# Designing a minibinder for a polymerase nucleotidyl transferase domain-containing protein from Pseudonocardiaceae

Target sequence: MIGTVGPVHYRSGMIDERAPLPASAARVAEDHLRRLDALVPGLVTGMHVVGSAALGDYHDGVSDLDVVAELSREPGDDELAALAEAHTGSGFQVQASYVREGELDGPPEQVADGPWANEGRLRAGERSAELNPVTWLVLARHAISVRGRKPRTPMDVPAAREFCRQNLASYWAPLLDQSAVLLSGRERGSPVLPDPVLWIALGPARPWHTVRTGEVISKTRAGEVAAEHWTDLAEPLAAMVEARAGKPVRLTVEHGEAALELGRRILADVRTCS

Starting minibinder: MIDQIVEKFKEKMRQGAPYITAREVALAMAGFDEEEGLEFLDKMEANGLLTPEEAARQKRKVLGQ

Structure prediction before any mutation:
């Protein structure tokens, strides 16, 4: 039984094939490939699912589909406009980084800038945030290829750990400070919107885990690991994990404060990891 | 507080930011209840900081839809 195996005597890396792509995520990917093939025939030759769907944490009707896709050629202006069209309407759900064929076999810093789409907007001239060592770990270990061969993506665990340290310090720490200001002065027991609370709680928990272990896990699993580590926060974290799964959970100012406290503990803890 | 946050986004766009991400919008609503979230999103749309489609998507999240 997977749940009964103790961590000390279990040898990882040999035990599991990747989880299959949920049917709903597969339909989103297939629909997107159909749109791409209609709009830009022959351009997209690879597509690899990353993010929550690849990590077994896809919530139907809630989750975006995150992909890294491979292009057979450099797209011209007409092809860029067609890629942008593919991300409109139902394509809004697909978050994509487009790279050239073969680039996923090398390290992320060698990938040329290419188009990327987030929430219905295609961008060029900016580097996709997904071109980083953490995404490369996901590509190597967890990604599900829905078109093309699986890339031989190099892993650099020390680089991924360092990327996560920098992400916590430069991105999450200021956001936690900002969120603390926004939550201050709120009456106890007052309702709060779930999404911002879930983001400030579970967002830092993932890079925290990568700093500690060199592994990438889902937001749900990161929330569970954090609750096991800091048991006094377990009750509010369980509520947040339920809210992430789409259950109707009433979150209050106290849940926001628990999320802030978790973030503070994460920042302090990573300072002592080497 | 809502108007101050909207002004911060206006300044960010004036300084050349190409767009405002859904994550930035969500994080700006930390501590808001539903009514405040809807008011904020209306003002973001009215100021051209979110398209009608972007605002509608965020409102669905606020309403649990």
């Amino acid at each position: 039984m997977i749940g009964t195996v103790g961590p000390v005597h279990y040898r990882s890396g040999m035990i599991d094939e990747r989880a299959p792509l949920p049917a709903s995520a597969a339909r989103v990917a297939e629909d997107h490939l159909r749109r791409l093939d209609a709009l830009v025939p022959g351009l997209v030759t690879g597509m690899h699912v990353v993010g929550s769907a690849a990590l077994g944490d896809y919530h139907d009707g809630v989750s975006d589909l995150d992909v890294v896709a491979e292009l057979s050629r450099e797209p011209g202006d007409d092809e860029l406009a067609a890629l942008a069209e593919a991300h409109t309407g139902s394509g809004f759900q697909v978050q994509a980084s487009y790279v050239r064929e073969g680039e996923l076999d090398g390290p992320p810093e060698q990938v040329a800038d290419g188009p990327w789409a987030n929430e219905g907007r295609l961008r060029a001239g900016e580097r996709s945030a997904e071109l980083n060592p953490v995404t490369w770990l996901v590509l190597a270990r967890h990604a599900i290829s829905v078109r093309g061969r699986k890339p031989r993506t190099p892993m650099d665990v020390p680089a991924a750990r360092e990327f996560c340290r920098q992400n916590l310090a430069s991105y999450w720490a200021p956001l936690l400070d900002q969120s603390a200001v926004l939550l201050s002065g709120r009456e106890r027991g007052s309702p709060v919107l779930p999404d911002p609370v879930l983001w400030i709680a579970l967002g830092p928990a993932r890079p925290w885990h990568t700093v500690r272990t060199g592994e990438v896990i889902s937001k749900t699993r990161a929330g569970e690991v954090a609750a096991e580590h800091w048991t006094d926060l377990a009750e509010p974290l369980a509520a947040m994990v339920e809210a992430r799964a789409g259950k109707p959970v009433r979150l209050t100012v106290e849940h926001g404060e628990a999320a802030l406290e978790l973030g503070r503990r994460i920042l302090a803890d990573v300072r002592t990891c080497s | 507080m809502i108007d101050q946050i909207v002004e911060k986004f206006k300044e960010k766009m004036r300084q050349g930011a190409p767009y405002i991400t859904a994550r930035e919008v969500a994080l700006a609503m930390a501590g808001f209840d539903e009514e405040e979230g809807l008011e904020f999103l209306d003002k973001m749309e009215a100021n051209g900081l979110l398209t009608p489609e972007e605002a509608a998507r965020q409102k669905r999240k606020v309403l649990g839809q």

All structures and mutation effects described here come from computer predictions, not laboratory measurements.

## 1. p.Glu54Lys

Binder Glu54, in helix 4, forms a salt bridge with target Arg121. What happens when its charge is reversed?

The mutation is predicted to be advantageous, and this design becomes the parent sequence. Lys54 pairs with target Glu119 and contacts target Phe92, while binder Lys61 gains a salt bridge to target Asp195. The nearby acidic partner probably explains why a positive charge suits this spot.

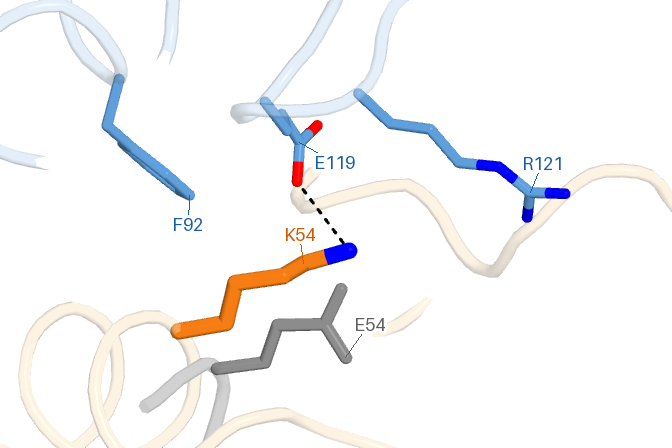
Close-up of p.Glu54Lys with target Phe92, Glu119 and Arg121, showing the old side chain in gray, the new one in orange and target residues in blue. Only one of the repeated predictions is pictured each time, with dashes for its possible hydrogen bonds; a bond that most other predictions lack is treated as absent in the text.

## 2. p.Leu27Ile

In helix 2, binder Leu27 rests against target Leu175 and Trp199. Does the branching of its side chain matter?

The swap is predicted to be tolerated, without gain, so the parent sequence stays. Ile27 keeps both contacts and reaches target Trp172, though binder Lys61 loses its salt bridge. This hydrophobic patch seems to accept either shape.

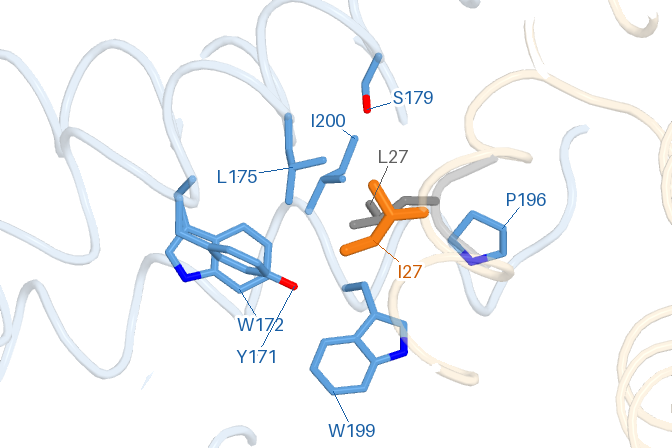
The p.Leu27Ile site, with target residues including Trp172, Leu175 and Trp199.

## 3. p.Gly31Leu/p.Lys61His

The backbone of binder Gly31, in a loop, hydrogen-bonds to target Arg186, and Lys61 in helix 4 pairs with target Asp195. How do leucine and histidine fare there?

This design is a far poorer predicted binder and is discarded. It cannot be placed reliably on the target, so its contacts are unknown. Leucine may crowd a turn that needs glycine, and histidine is mostly uncharged, but neither effect is isolated.

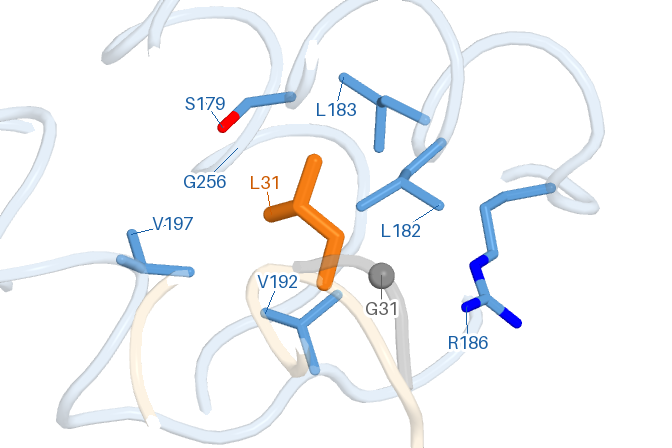
The p.Gly31Leu site, with target residues including Leu182, Leu183, Arg186 and Val192.

## 4. p.Pro18Leu/p.Glu36Ser

Binder loop residue Pro18 contacts target Arg123 and makes a backbone hydrogen bond to target Arg121. Binder Glu36, in helix 3, pairs with target Arg186. What follows from replacing both?

The pair is predicted to be severely damaging and is dropped. Leu18 only grazes target Arg121 and Glu126, and Ser36 finds no lasting partner. Binder Arg23 and Lys61 also lose their polar links to the target. A looser loop, the missing negative charge or both could be responsible.

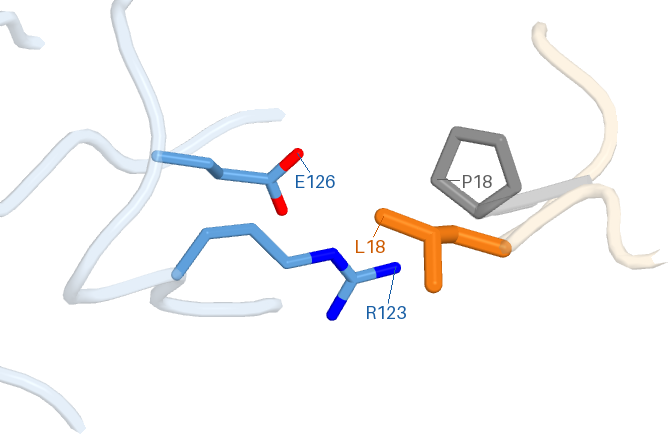
The p.Pro18Leu site, with target Arg123 and Glu126.

## 5. p.Ala26Met/p.Phe32Met

Binder Ala26, in helix 2, hardly reaches target Asp195, Pro196 and Trp199. Loop residue Phe32 shares a backbone hydrogen bond with target Leu193. What do two methionines do?

They give a better predicted binder, which becomes the parent sequence. Met26 settles against the residues alanine hardly reached, and Met32 keeps the backbone bond. Binder Tyr19 gains a hydrogen bond to target Arg123, while binder Arg23 loses target Tyr171. Filling space at position 26 is a plausible reason, though the mutations arrive together.

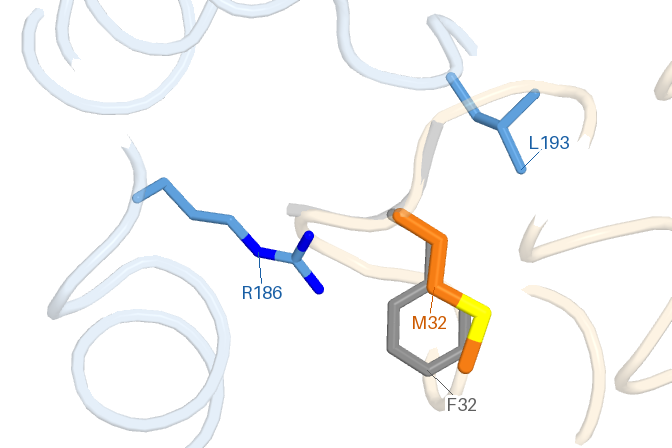
The p.Phe32Met site, with target Arg186 and Leu193.

## 6. p.Met26Tyr

Binder Met26 lies against target Asp195, Pro196 and Trp199. How does an aromatic ring compare?

Tyrosine is predicted to be highly damaging, so methionine stays. Of those partners, Tyr26 keeps only Trp199. The rigid ring probably cannot fit a space that a flexible chain can follow.

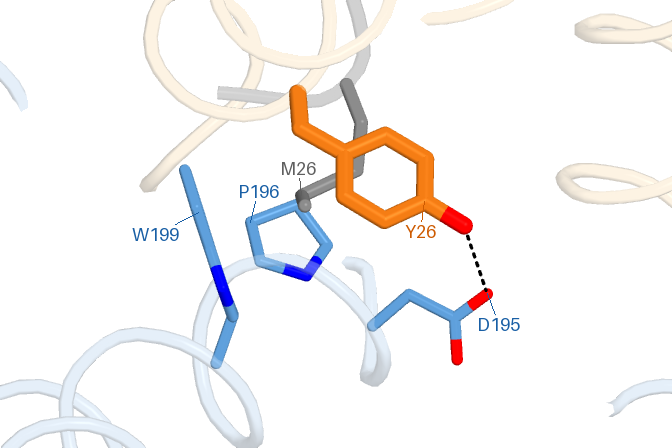
The p.Met26Tyr site, with target Asp195, Pro196 and Trp199.

## 7. p.Thr21Gly/p.Arg23His

Binder loop residue Thr21 brushes target Glu119, and Arg23 in helix 2 leans on target Trp199. What if both become smaller?

The changes are predicted to be tolerated, leaving the parent sequence in place. Gly21 and His23 each sit at the fringe of target Glu119. Neither original side chain appears essential.

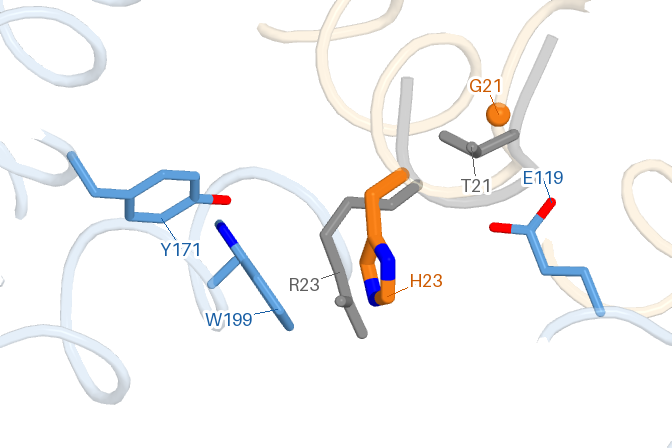
The p.Thr21Gly/p.Arg23His sites, with target Glu119, Tyr171 and Trp199.

## 8. p.Glu34Gln

In helix 3, binder Glu34 makes only glancing contact with target Leu193. Does its charge matter?

Removing it is predicted to be neutral, and the mutation is not kept. Gln34 is just as peripheral, and glutamate has no salt bridge with the target to lose.

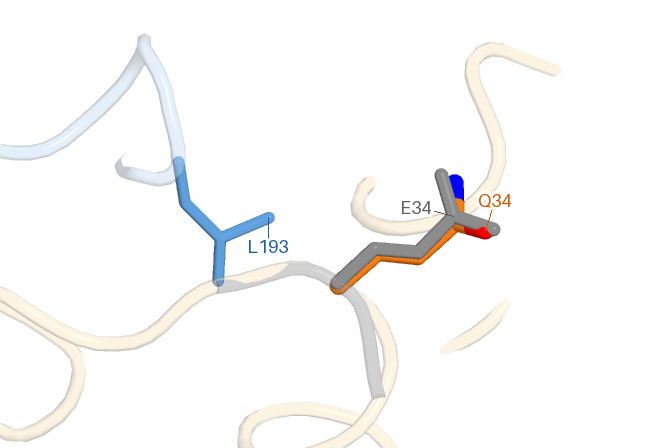
The p.Glu34Gln site, with target Leu193.

## 9. p.Arg23His

Binder Arg23 contacts target Trp199. What does histidine do here when Thr21 is left alone?

Predicted binding is about the same, so the parent sequence keeps arginine. His23 also lies against target Trp199, suggesting that this contact needs neither a long side chain nor a full charge.

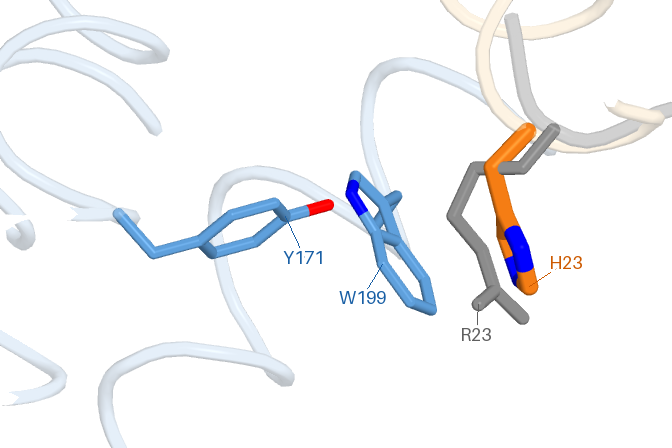
The p.Arg23His site, with target Tyr171 and Trp199.

## 10. p.Ala28Ile

Binder Ala28, in helix 2, just skims target Leu182. How does a larger hydrophobic residue fare?

The result is a much poorer predicted binder, and alanine is retained. Ile28 gets no better hold on target Leu182. Binder Leu27 shifts from target Leu175 to Gln178, binder Arg23 picks up target Tyr171 and Leu175, and binder Ala30 loses target Leu182. The added bulk seems to displace the helix.

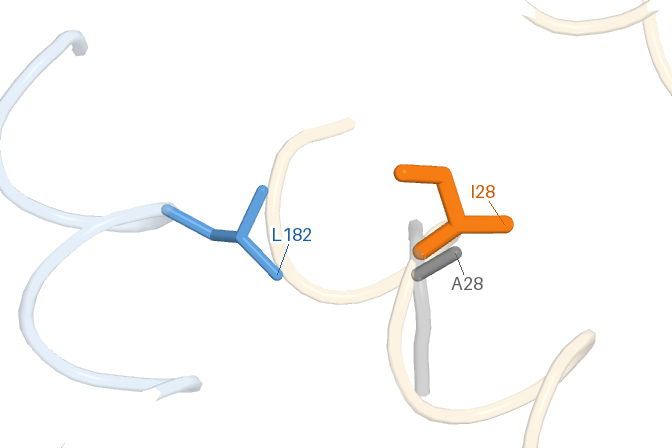
The p.Ala28Ile site, with target Leu182.

## 11. p.Arg57Tyr

Binder Arg57, in helix 4, rests on target Phe92. What does tyrosine make of this aromatic neighbor?

The mutation is predicted to be tolerated but is not adopted. Tyr57 has no persistent target contact, while binder Arg23 gains a salt bridge to target Glu119. Either the Phe92 contact matters little, or gains elsewhere offset its loss.

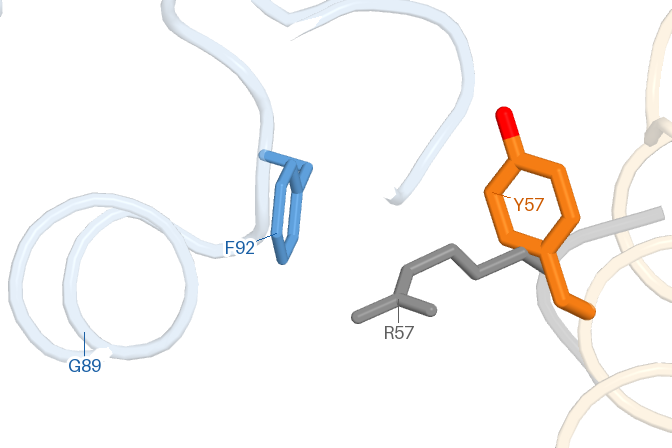
The p.Arg57Tyr site, with target Gly89 and Phe92.

## 12. p.Arg57Phe/p.Lys61Gln

Binder Arg57 touches target Phe92, while binder Lys61 now only brushes target Asp195. What happens without these positive charges?

Predicted binding hardly moves, and the parent sequence stands. Phe57 contacts target Phe92, and Gln61 stays at the edge of target Asp195. Both charges look dispensable in this setting.

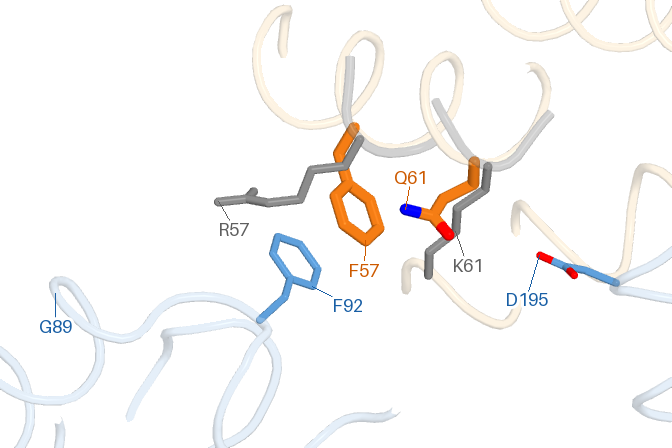
The p.Arg57Phe/p.Lys61Gln sites, with target Gly89, Phe92 and Asp195.

## 13. p.Asp33Ile

Binder Asp33, in the loop before helix 3, touches target Pro191. How does a nonpolar side chain compare?

Isoleucine is predicted to be damaging and is rejected. It still touches target Pro191, so the contacts do not explain the loss. Aspartate often caps the start of a helix, and may do so here.

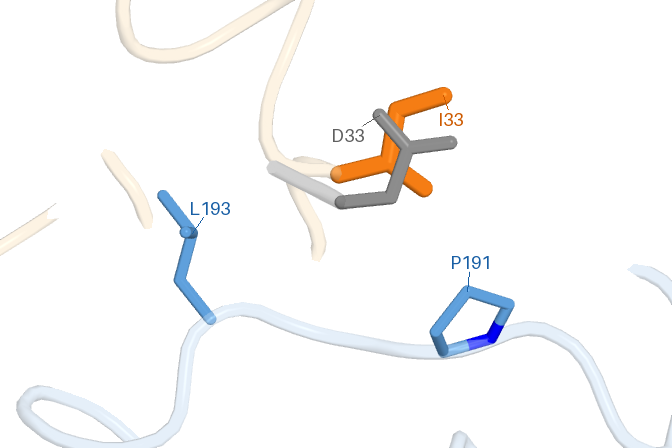
The p.Asp33Ile site, with target Pro191 and Leu193.

## 14. p.Glu36Asp

Binder Glu36 forms a salt bridge with target Arg186. Does the length of the acid matter?

Shortening it is predicted to be tolerated, with no benefit to carry forward. Asp36 keeps the bridge, so charge probably counts for more than exact reach.

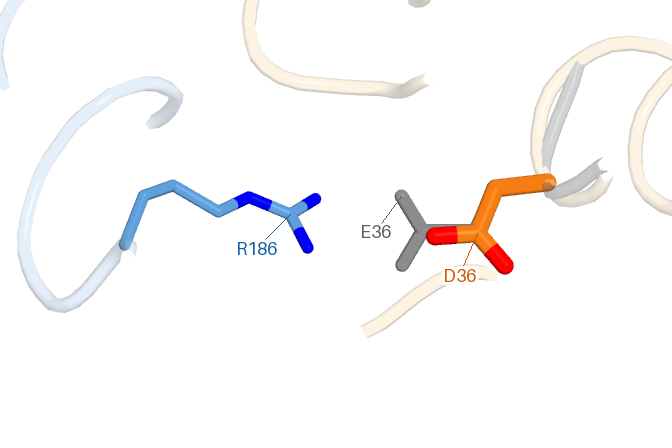
The p.Glu36Asp site, with target Arg186.

## 15. p.Leu27Val/p.Met32Phe

Binder Leu27 contacts target Leu175 and Trp199, and Met32 bonds through its backbone to target Leu193. What comes of trimming one and returning the other to phenylalanine?

This is a comparable predicted binder, so the parent sequence is unchanged. Both positions keep their contacts, although binder Lys54 comes near the like-charged target Arg121. The result hints that Met26 drives the gain in design 5, but the accompanying valine prevents a clean test.

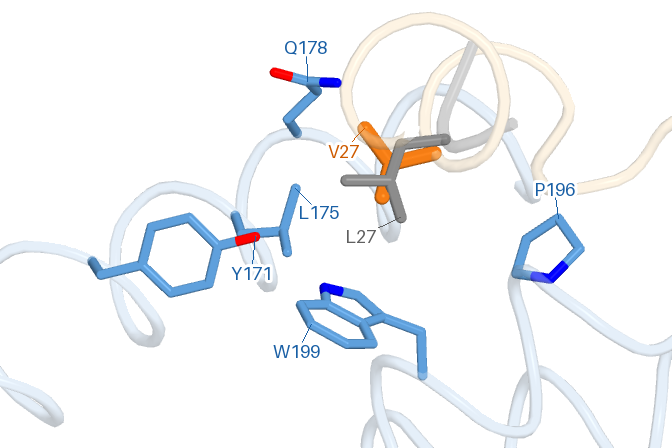
The p.Leu27Val site, with target residues including Leu175, Pro196 and Trp199.

## 16. p.Ala28Met/p.Met32Val

Binder Ala28 lies just within reach of target Leu182, and Met32 makes the backbone bond to target Leu193. How do methionine and valine perform?

Together they make a poorer predicted binder and are set aside. Met28 reaches target Gln178 and Leu182, and Val32 keeps the bond while nestling against target Leu193. Added contact evidently need not help. Bulk at position 28 is a suspect, given design 10, but valine could also contribute.

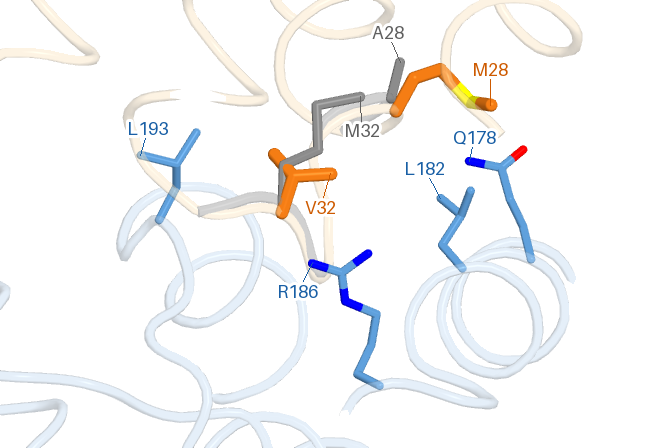
The p.Ala28Met/p.Met32Val sites, with target Gln178, Leu182, Arg186 and Leu193.

## 17. p.Tyr19Asn

Binder loop residue Tyr19 lies along target Arg121 and hydrogen-bonds to target Arg123. What changes with a small amide?

Asparagine is predicted to be tolerated, but does not displace the parent sequence. It hydrogen-bonds to both arginines and stays against Arg121, which may make up for the missing ring.

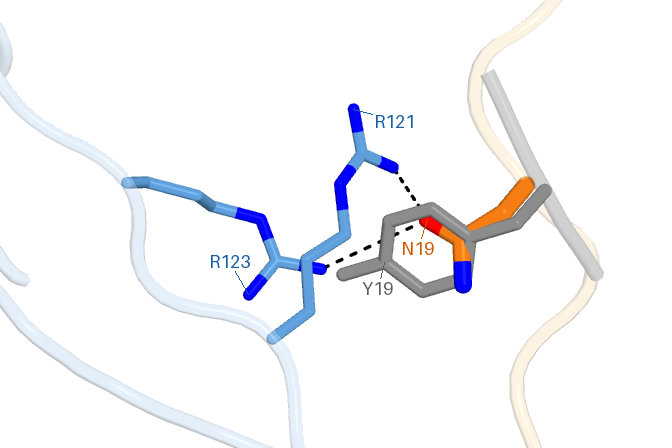
The p.Tyr19Asn site, with target Arg121 and Arg123.

## 18. p.Arg57Met

Binder Arg57 sits against target Phe92. How does a flexible, uncharged chain compare?

The effect is predicted to be neutral, and arginine remains. Met57 keeps the contact, consistent with a position that is largely indifferent to side-chain chemistry.

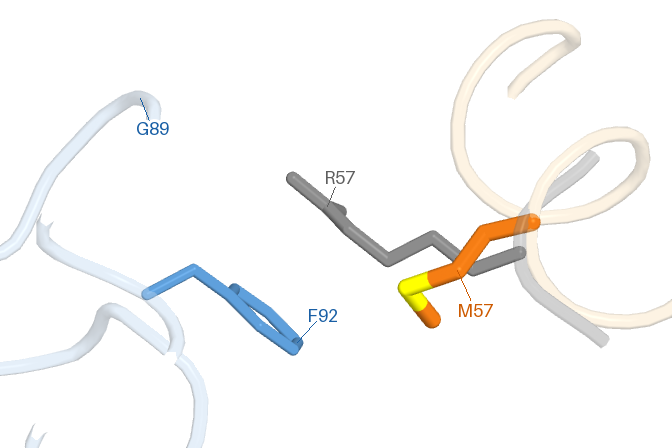
The p.Arg57Met site, with target Gly89 and Phe92.

## The best design

Design 5, carrying p.Ala26Met/p.Phe32Met/p.Glu54Lys, is the best overall. It is a far better predicted binder than the starting sequence, and its interface is modelled with confidence.

Final sequence: MIDQIVEKFKEKMRQGAPYITAREVMLAMAGMDEEEGLEFLDKMEANGLLTPEKAARQKRKVLGQ

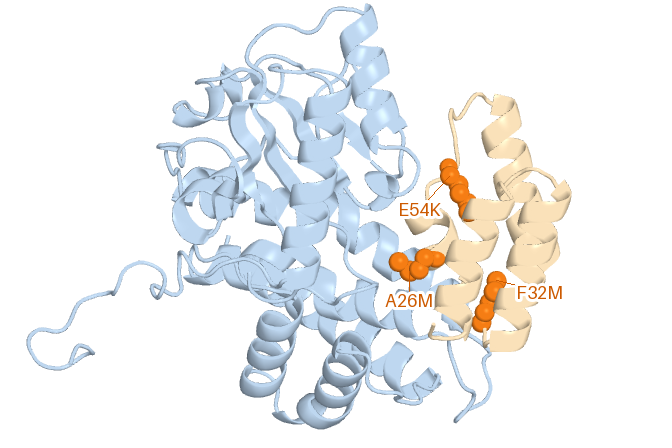
The final complex, with the target in pale blue, the binder in pale orange and the side chains that differ from the start as orange spheres.

## What this target wants from a binder

The predictions favor a helix laid against target Leu175, Pro196 and Trp199. Binder position 26 does best with flexible methionine, while position 27 accepts leucine, isoleucine or valine. Alanine is favored at position 28.

In the following loop, the backbones of binder positions 31 and 32 bond to target Arg186 and Leu193. The predictions favor keeping Gly31, methionine or phenylalanine at 32, Asp33, and either acid at 36 to pair with target Arg186. The evidence for Gly31 and for needing that acid comes from double mutations, as does the case for keeping Pro18.

Near target Glu119, lysine is favored over glutamate at binder position 54, although its salt bridge is not a steady feature of the final model. Binder position 19 meets target Arg121 and Arg123 about equally well with tyrosine or asparagine, both hydrogen-bond acceptors. Binder positions 21, 23, 34 and 57 accept the replacements tried.

The predictions argue against tyrosine at binder position 26, bulk at 28 and isoleucine at 33, and against assuming that more contact means a better design.